Client: The target is a DUF3244 domain-containing protein from Rikenellaceae, and the sequence I have may be one domain of it. The binder is an antibody Fv, a paired VH and VL.

Target: MKKLLITLILMSVLPATLRGDDNIFREIEIRSVEATTRSLDTTPEASIYKDILSISFDASGICSFYIEDCFGATVYTGAFPANGMEYSYDLSGIGEGLLRLVIVNQRSEYEGYFNL
Starting design: VH: DVQLQESGPSLVKPSQTLSLTCSVTGDSVTSGPWSWIRKFPGNRLEYMGYVSYGGNTVYNPSLKSRISITRDTSKNQYYLDLNSVTTEDTATYYCANLGRGYWGQGTLVTVSA VL: DIVLTQSPATLSVTPGNSVSLSCRASQSVDFLLHWYQQKSHESPRLLIKFAKRLESGIPSRFSGSGSGTDFTLSINSVETEDFGMYFCQQALGSIRTFGGGTKLEIK

The predicted pose of the binder on its target:
């Protein structure tokens, strides 16, 4: 039986922004998983309001994404054009707690954490 | 530059607990799933389990009564304990972060009377 | 559990020829399928992530395709350093699994 864990608030910067009232718009801090270069490439932008995830990325091609729960299971997948436009996804019903958003394209992988 | 290094005994007697340490440098043990995998004679890989970014553990059901994975963030290490070993637990044991493609060099553990 | 079935179990090839290795999942894993190479006496090496993305430092003769349940690793013009074991691994479920592997050997 899988239990939701509202856990693991990392240092004051990220965890504080990932917790809060569902009625509050929250930016998801996105970082590159493979940040070994000094390039100043753009990163995706993401936010959550209630159960609606919004993503945009000013790059090229198609991005895929998935949302992983704290037990390592994928609970949502999707895709969007990386054309700078904002795309929204209804996450109602995928569960509560700390979630991991992973955004993937041909060259890069990005992650961000948020609570539902 | 990320490196993973397994350490522990190379010989364990049946019915004892096999205990291994993975030392991680260049990344944090809190940054994603950190796994234990073993390769049996005959080249079959078995995913033993991992500790997730949330600190929760997930174990292969075939091992769940015998396996424990823990971590120590202050030492940047994580550990495998496998209880009640038999000769069928003889394998090369790897620590890994599969999401980032990092593997240790592997350590052969022989279970023998 | 999500079972990954790799075929063939052994594939004999003359260097310079191209090959394809199959991985079939017992249920959809979407794009969450990875490919590893393991040469004798070495640790596994990640080749392809997310079914199709070639990892940094991996030669361009390697490519991946497929989604859902059927996946293929292709090697265009096999080189002598390519011989060894190849494994697929799914990351959709919390219980991760590997395929049984394909041995690539010289013909």
């Amino acid at each position: 039986m899988k239990k939701l864990l509202i856990t693991l608030i990392l240092m004051s910067v990220l965890p504080a922004t990932l917790r809060g009232d569902d009625n509050i718009f929250r930016e998801i801090e996105i970082r590159s998983v493979e940040a070994t270069t000094r390039s100043l490439d753009t990163t995706p932008e993401a936010s959550i309001y209630k159960d609606i995830l919004s993503i945009s990325f000013d790059a090229s091609g198609i991005c895929s994404f998935y949302i992983e729960d704290c037990f390592g299971a994928t609970v949502y997948t999707g895709a969007f054009p990386a054309n700078g436009m904002e795309y929204s996804y209804d996450l109602s019903g995928i569960g509560e707690g700390l979630l991991r958003l992973v955004i993937v394209n041909q060259r890069s992988e990005y992650e961000g954490y948020f609570n539902l | 530059d990320v490196q993973l290094q397994e350490s522990g005994p190379s010989l364990v007697k049946p019915s004892q607990t096999l205990s291994l340490t993975c030392s991680v440098t260049g990344d944090s043990v809190t940054s994603g799933p950190w796994s234990w995998i073993r390769k049996f004679p005959g080249n079959r890989l078995e995913y033993m389990g991992y500790v997730s970014y949330g600190g929760n553990t997930v174990y292969n059901p075939s091992l769940k009564s015998r396996i424990s994975i823990t971590r120590d963030t202050s030492k940047n290490q994580y550990y495998l304990d496998l209880n009640s070993v038999t000769t069928e637990d003889t394998a090369t044991y790897y620590c890994a972060n599969l999401g980032r493609g990092y593997w240790g060099q592997g350590t052969l553990v022989t279970v023998s009377a | 559990d999500i079972v990954l079935t790799q075929s063939p179990a052994t594939l004999s090839v003359t260097p310079g020829n191209s090959v394809s290795l199959s991985c079939r999942a017992s249920q959809s894993v979407d794009f969450l399928l990875h490919w590893y190479q393991q040469k004798s006496h070495e640790s596994p090496r990640l080749l392809i992530k997310f079914a199709k993305r070639l990892e940094s430092g991996i030669p361009s003769r390697f490519s991946g395709s497929g989604s859902g349940t059927d996946f293929t690793l292709s090697i265009n013009s096999v080189e002598t350093e390519d011989f060894g074991m190849y494994f697929c691994q799914q990351a959709l479920g919390s219980i991760r699994t590997f395929g049984g592997g394909t041995k690539l050997e010289i013909k």

What does the binder sit on?

Consultant: It covers strand residues S64 to E68, T77, L98 to R100, V104, E109 and Y113, plus loops holding V33, E34, D69 to T74 and N105 to S108. I number residues sequentially along each chain, use H: and L: for the binder's chains, and leave target residues unprefixed. The heavy chain mostly covers the 68 to 71 stretch and L98, while the light chain reaches T74, T77 and the acidic residues E34, E68 and E109. Both the structures and the rankings here are computed estimates of interface quality; no experiment stands behind them. The starting design is the first current lead.

Client: Take the swap K to W at position L:52, in CDR-L2. The lysine has no steady contact with the target. How does the mutant do?

Consultant: It comes out level with the current lead in the prediction, so the lead stays. W52 now lies against the target's N105 and Q106, but H:S52 loses its H-bond to the backbone of C70, and H:Y53 loses those to the backbones of E68 and D69. The likely reading is that the new aromatic contact and the lost H-bonds roughly cancel.

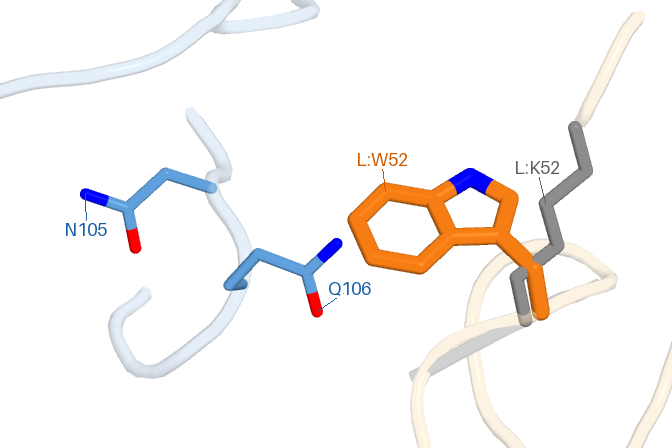
L: K to W at position 52, with the old side chain in gray, the new one in orange and the target's N105 and Q106 in blue. In every panel, a dashed line is a polar contact in that particular model; the description keeps to bonds found in a majority of the models.

Client: Next, R to L at position L:53, also in CDR-L2. The arginine forms salt bridges with E34 and E109, rests on Q106 and H-bonds to the backbone of S108.

Consultant: In the prediction this mutant falls far behind, and the current lead is unchanged. The model finds no binding pose it trusts, so there are no new contacts to read. Leucine has no charge to offer two acidic partners, which probably accounts for much of the loss.

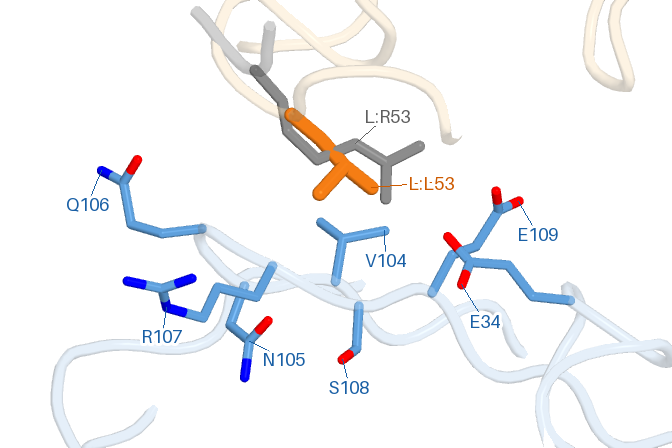
L: R to L at position 53, shown with target residues E34, Q106, S108 and E109.

Client: On the heavy chain, what about R to W at position H:100, in CDR-H3? The arginine lies against the target's V33.

Consultant: That one also comes out far behind in the prediction, so H:R100 remains. Again the model gives no pose worth trusting. Tryptophan is bulkier and uncharged, and either difference could matter, but a single contact with V33 doesn't explain so large a drop.

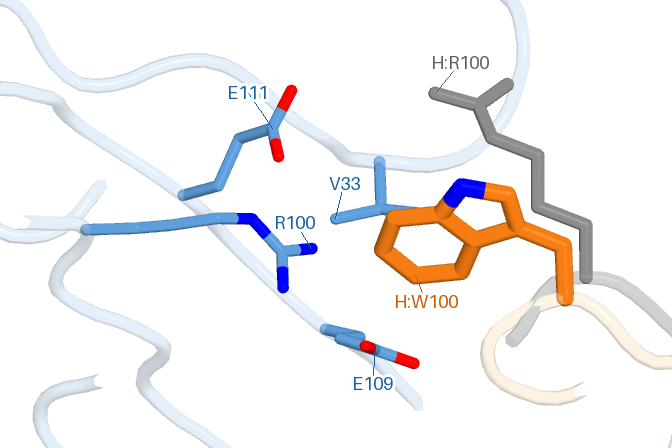
H: R to W at position 100, shown with target residues V33, R100, E109 and E111.

Client: Then S to N at position L:94, in CDR-L3, where the serine touches A73.

Consultant: The mutant comes out plainly behind in the prediction, and the serine is kept. N94 still sits against A73, and H:Y50 and H:S52 even gain contact with F71. The contacts therefore don't explain the result; asparagine's larger side chain may simply fit less well.

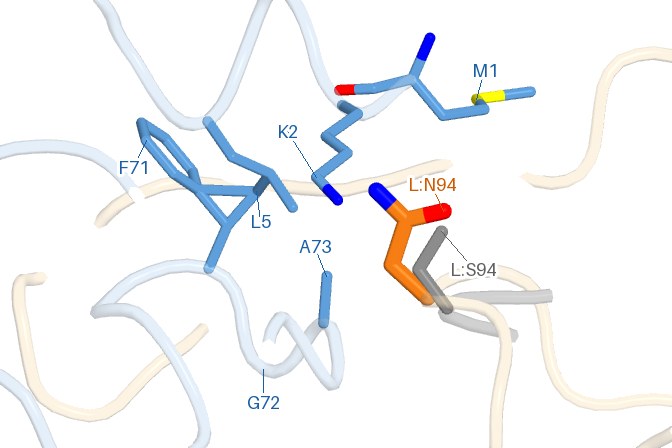
L: S to N at position 94, shown with target residues F71, G72 and A73.

Client: Here is R to F at position L:53, with the same arginine contacts at stake: E34, E109, Q106 and the backbone of S108.

Consultant: Far behind the current lead in the prediction, which leaves the arginine in place. No reliable pose emerges here either. Phenylalanine is large and aromatic where leucine is not, yet both lack a positive charge, so the missing charge is the simplest shared explanation.

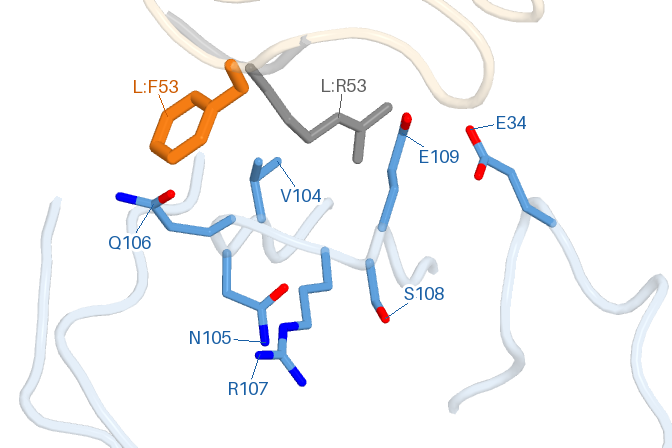
L: R to F at position 53, with the mutant laid onto the earlier design's pose near target residues E34, Q106, S108 and E109.

Client: Now Y to N at position H:53, in CDR-H2. What does that tyrosine do?

Consultant: Its side chain H-bonds to the backbones of E68, D69, C70 and L98, and it lies against those four residues as well as R100 and Y113 of the target. With asparagine there, the mutant comes out far behind in the prediction, and the current lead stands. The modelled complex loses its definition, so no replacement contacts can be named. Asparagine is polar but small and has no ring, so it probably can't fill the tyrosine's place.

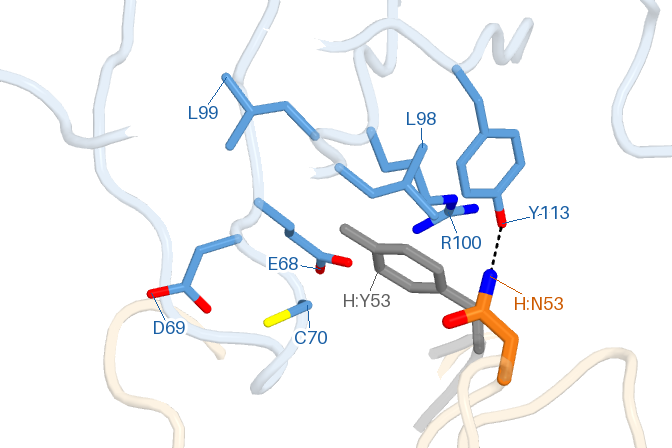
H: Y to N at position 53, shown with target residues E68, D69, C70, L98, R100 and Y113.

Client: Next door is G to S at position H:54. The glycine makes only a slight contact with C70.

Consultant: Although it gains an H-bond from S54 to the backbone of C70, this mutant comes out behind in the prediction, and the glycine stays. Meanwhile H:Y53 loses its H-bonds to the backbones of E68 and C70 and its contact with D69. The added side chain seems to cost its neighbor more than it brings.

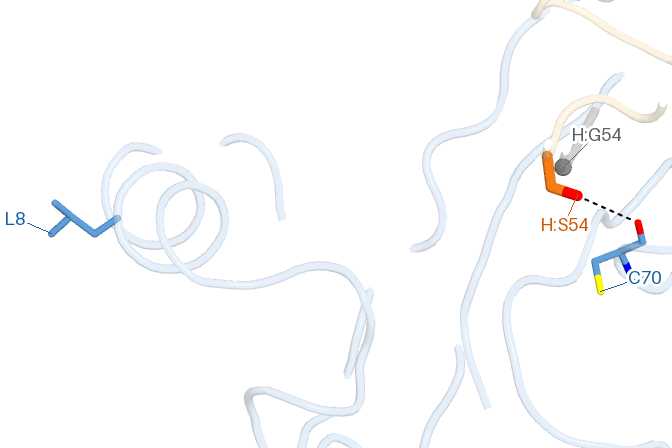
H: G to S at position 54, shown with target residues L8 and C70.

Client: And F to M at position L:50, in CDR-L2? The phenylalanine rests on Y66, V104 and E109.

Consultant: It lands far behind the current lead in the prediction, so F50 is retained. The model can't place this mutant with confidence. Methionine is also hydrophobic, which suggests that the aromatic ring matters here, though the size of the drop is more than the contacts can explain.

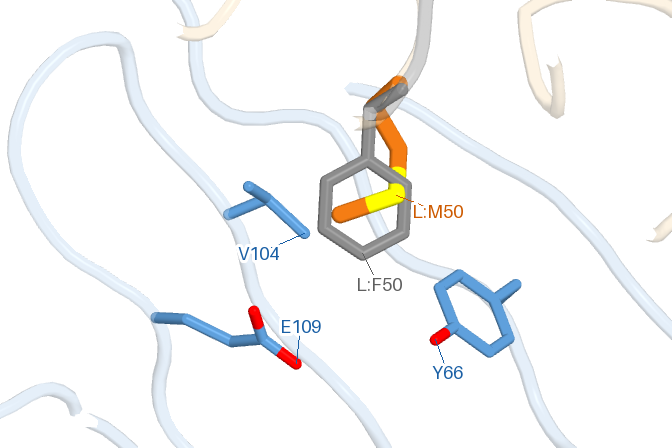
L: F to M at position 50, shown with target residues Y66, V104 and E109.

Client: Back to H:53, with Y to F. This removes only the hydroxyl from the tyrosine that H-bonds to the backbones of E68, D69, C70 and L98.

Consultant: The mutant comes out far ahead in the prediction and becomes the current lead, so F53 is carried forward. The H-bonds go, but the ring still lies against E68, D69, C70, L98, R100 and Y113, and now reaches L99 too. The site seems to reward aromatic contact over the hydroxyl, though a gain this large isn't fully explained by one extra neighbor.

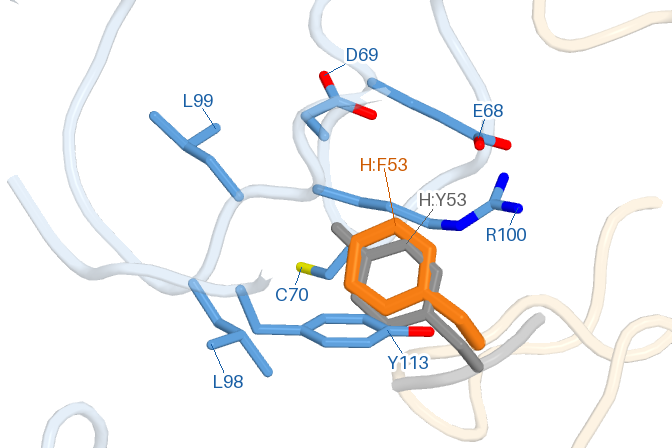
H: Y to F at position 53, shown with target residues E68, D69, C70, L98, L99, R100 and Y113.

Client: With F53 in place, consider L to Y at position L:92, in CDR-L3. The leucine's H-bonds to T74 come from its backbone.

Consultant: This mutant comes out ahead in the prediction and takes over as the current lead, now carrying both F53 and Y92. The backbone H-bonds to T74 persist, and the tyrosine's side chain adds contact with the same residue. Its larger aromatic surface is the likely benefit.

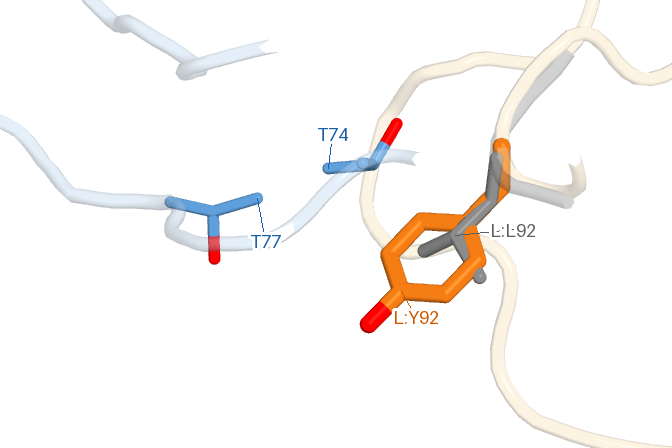
L: L to Y at position 92, shown with target residues T74 and T77.

Client: What if that tyrosine becomes threonine, Y to T at position L:92? The backbone H-bonds and the side-chain contact with T74 are both in play.

Consultant: The prediction puts it behind, so Y92 stays. One backbone-to-backbone H-bond with T74 survives, while the other H-bond and the side-chain contact go. H:Y50 gains an H-bond to the backbone of F71, but L:F31 loses V104 and L:S94 loses G72. Threonine is probably too small to replace the ring's contact.

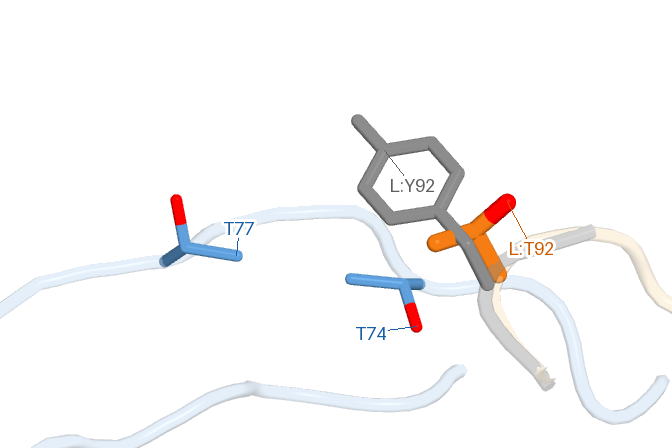
L: Y to T at position 92, shown with target residues T74 and T77.

Client: Also in CDR-L3, R to H at position L:96. The arginine has a salt bridge with E68 and an H-bond to the backbone of G72.

Consultant: Behind again in the prediction, and the arginine is kept. H96 makes only a faint contact with G72, and L:F31 and L:S94 lose V104 and G72 respectively. Histidine is shorter and usually carries less positive charge, so it is likely a poor partner for E68.

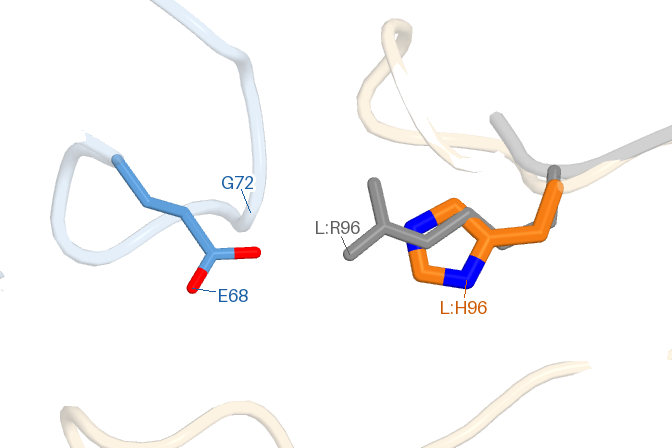
L: R to H at position 96, shown with target residues E68 and G72.

Client: Then S to A at position H:52, in CDR-H2, where the serine H-bonds to the backbone of C70.

Consultant: The mutant and the current lead come out about even in the prediction, so the lead doesn't change. A52 loses that H-bond but rests on F71, and L:S94 gains an H-bond to the backbone of F71 while losing G72. L:F31 also loses V104. A small nonpolar side chain seems as acceptable here as a small polar one.

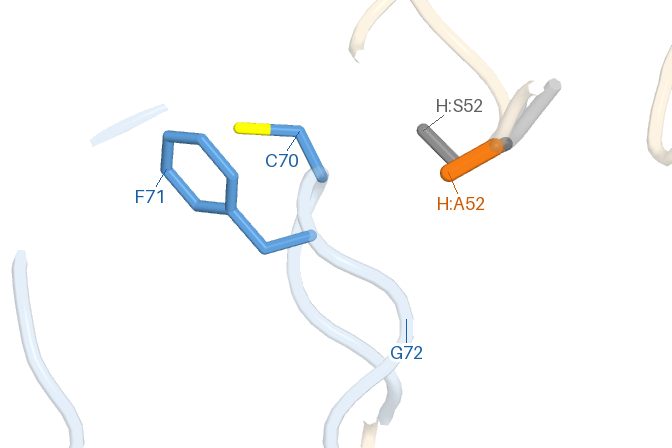
H: S to A at position 52, shown with target residues C70, F71 and G72.

Client: At H:53, how about F to E? The phenylalanine lies against E68, D69, C70, L98, L99, R100 and Y113.

Consultant: It comes out behind in the prediction, and F53 remains. E53 H-bonds to Y113, and H:Y50 gains H-bonds to the backbones of F71 and G72. However, H:S52 and H:N56 lose their H-bonds to the backbone of C70, and N56 also leaves F71. Glutamate gives up the ring and brings negative charge near E68 and D69, a likely penalty.

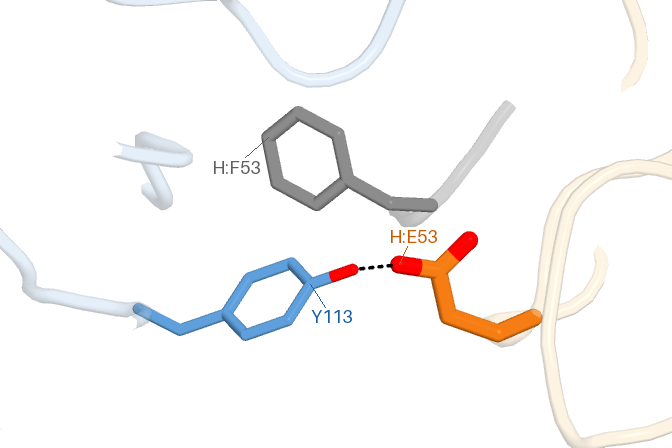
H: F to E at position 53, with the old binder laid onto the new pose near the target's Y113.

Client: And K to V at position L:49, a framework residue whose lysine forms a salt bridge with E109?

Consultant: This mutant drops far behind in the prediction, so the lysine stays in the current lead. The model offers no dependable pose. Valine can't pair with E109's charge, which is the plainest candidate for the loss.

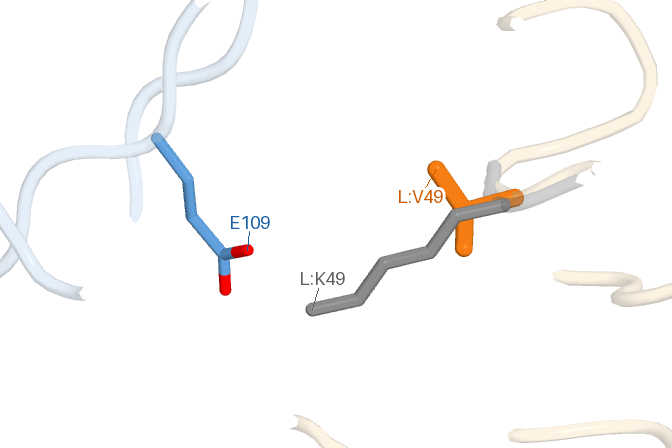
L: K to V at position 49, with the mutant laid onto the earlier design's pose near the target's E109.

Client: So which design is best overall?

Consultant: The one with two swaps from the start, Y to F at position H:53 and L to Y at position L:92. It comes out far ahead of the starting design in the prediction, with a confidently modelled interface.

Final design: VH: DVQLQESGPSLVKPSQTLSLTCSVTGDSVTSGPWSWIRKFPGNRLEYMGYVSFGGNTVYNPSLKSRISITRDTSKNQYYLDLNSVTTEDTATYYCANLGRGYWGQGTLVTVSA VL: DIVLTQSPATLSVTPGNSVSLSCRASQSVDFLLHWYQQKSHESPRLLIKFAKRLESGIPSRFSGSGSGTDFTLSINSVETEDFGMYFCQQAYGSIRTFGGGTKLEIK

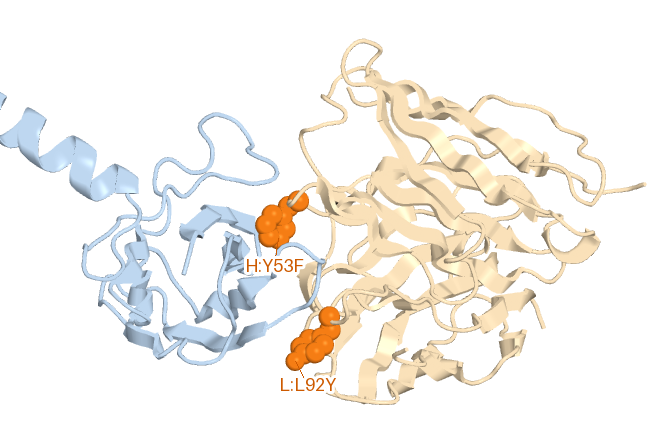
The whole final complex, with the target in pale blue, the binder in pale orange and the side chains that differ from the start as orange spheres.

Client: What does this target want from a binder?

Consultant: The predictions favor an aromatic, uncharged side chain at H:53, against E68 to C70 and L98 to R100. Phenylalanine ranks above tyrosine, while asparagine and glutamate both lose ground. They also favor positive charge facing the acidic residues: arginine at L:53 for E109 and, in the starting pose, E34; lysine at L:49 for E109; and arginine at L:96 for E68. Avoid uncharged replacements at L:53 and L:49, and histidine at L:96.

Keep phenylalanine at L:50, beside Y66 and V104, rather than methionine. At L:92, tyrosine beats both leucine and threonine next to T74. Glycine at H:54 and serine at L:94 are better left small, and H:R100 is better not made tryptophan, though the reasons at L:94 and H:100 remain unclear. L:52 and H:52 look tolerant, since the one swap tried at each came out level. Most of these positions saw only one or two replacements, so treat the pattern as a computed guide, not a measured rule.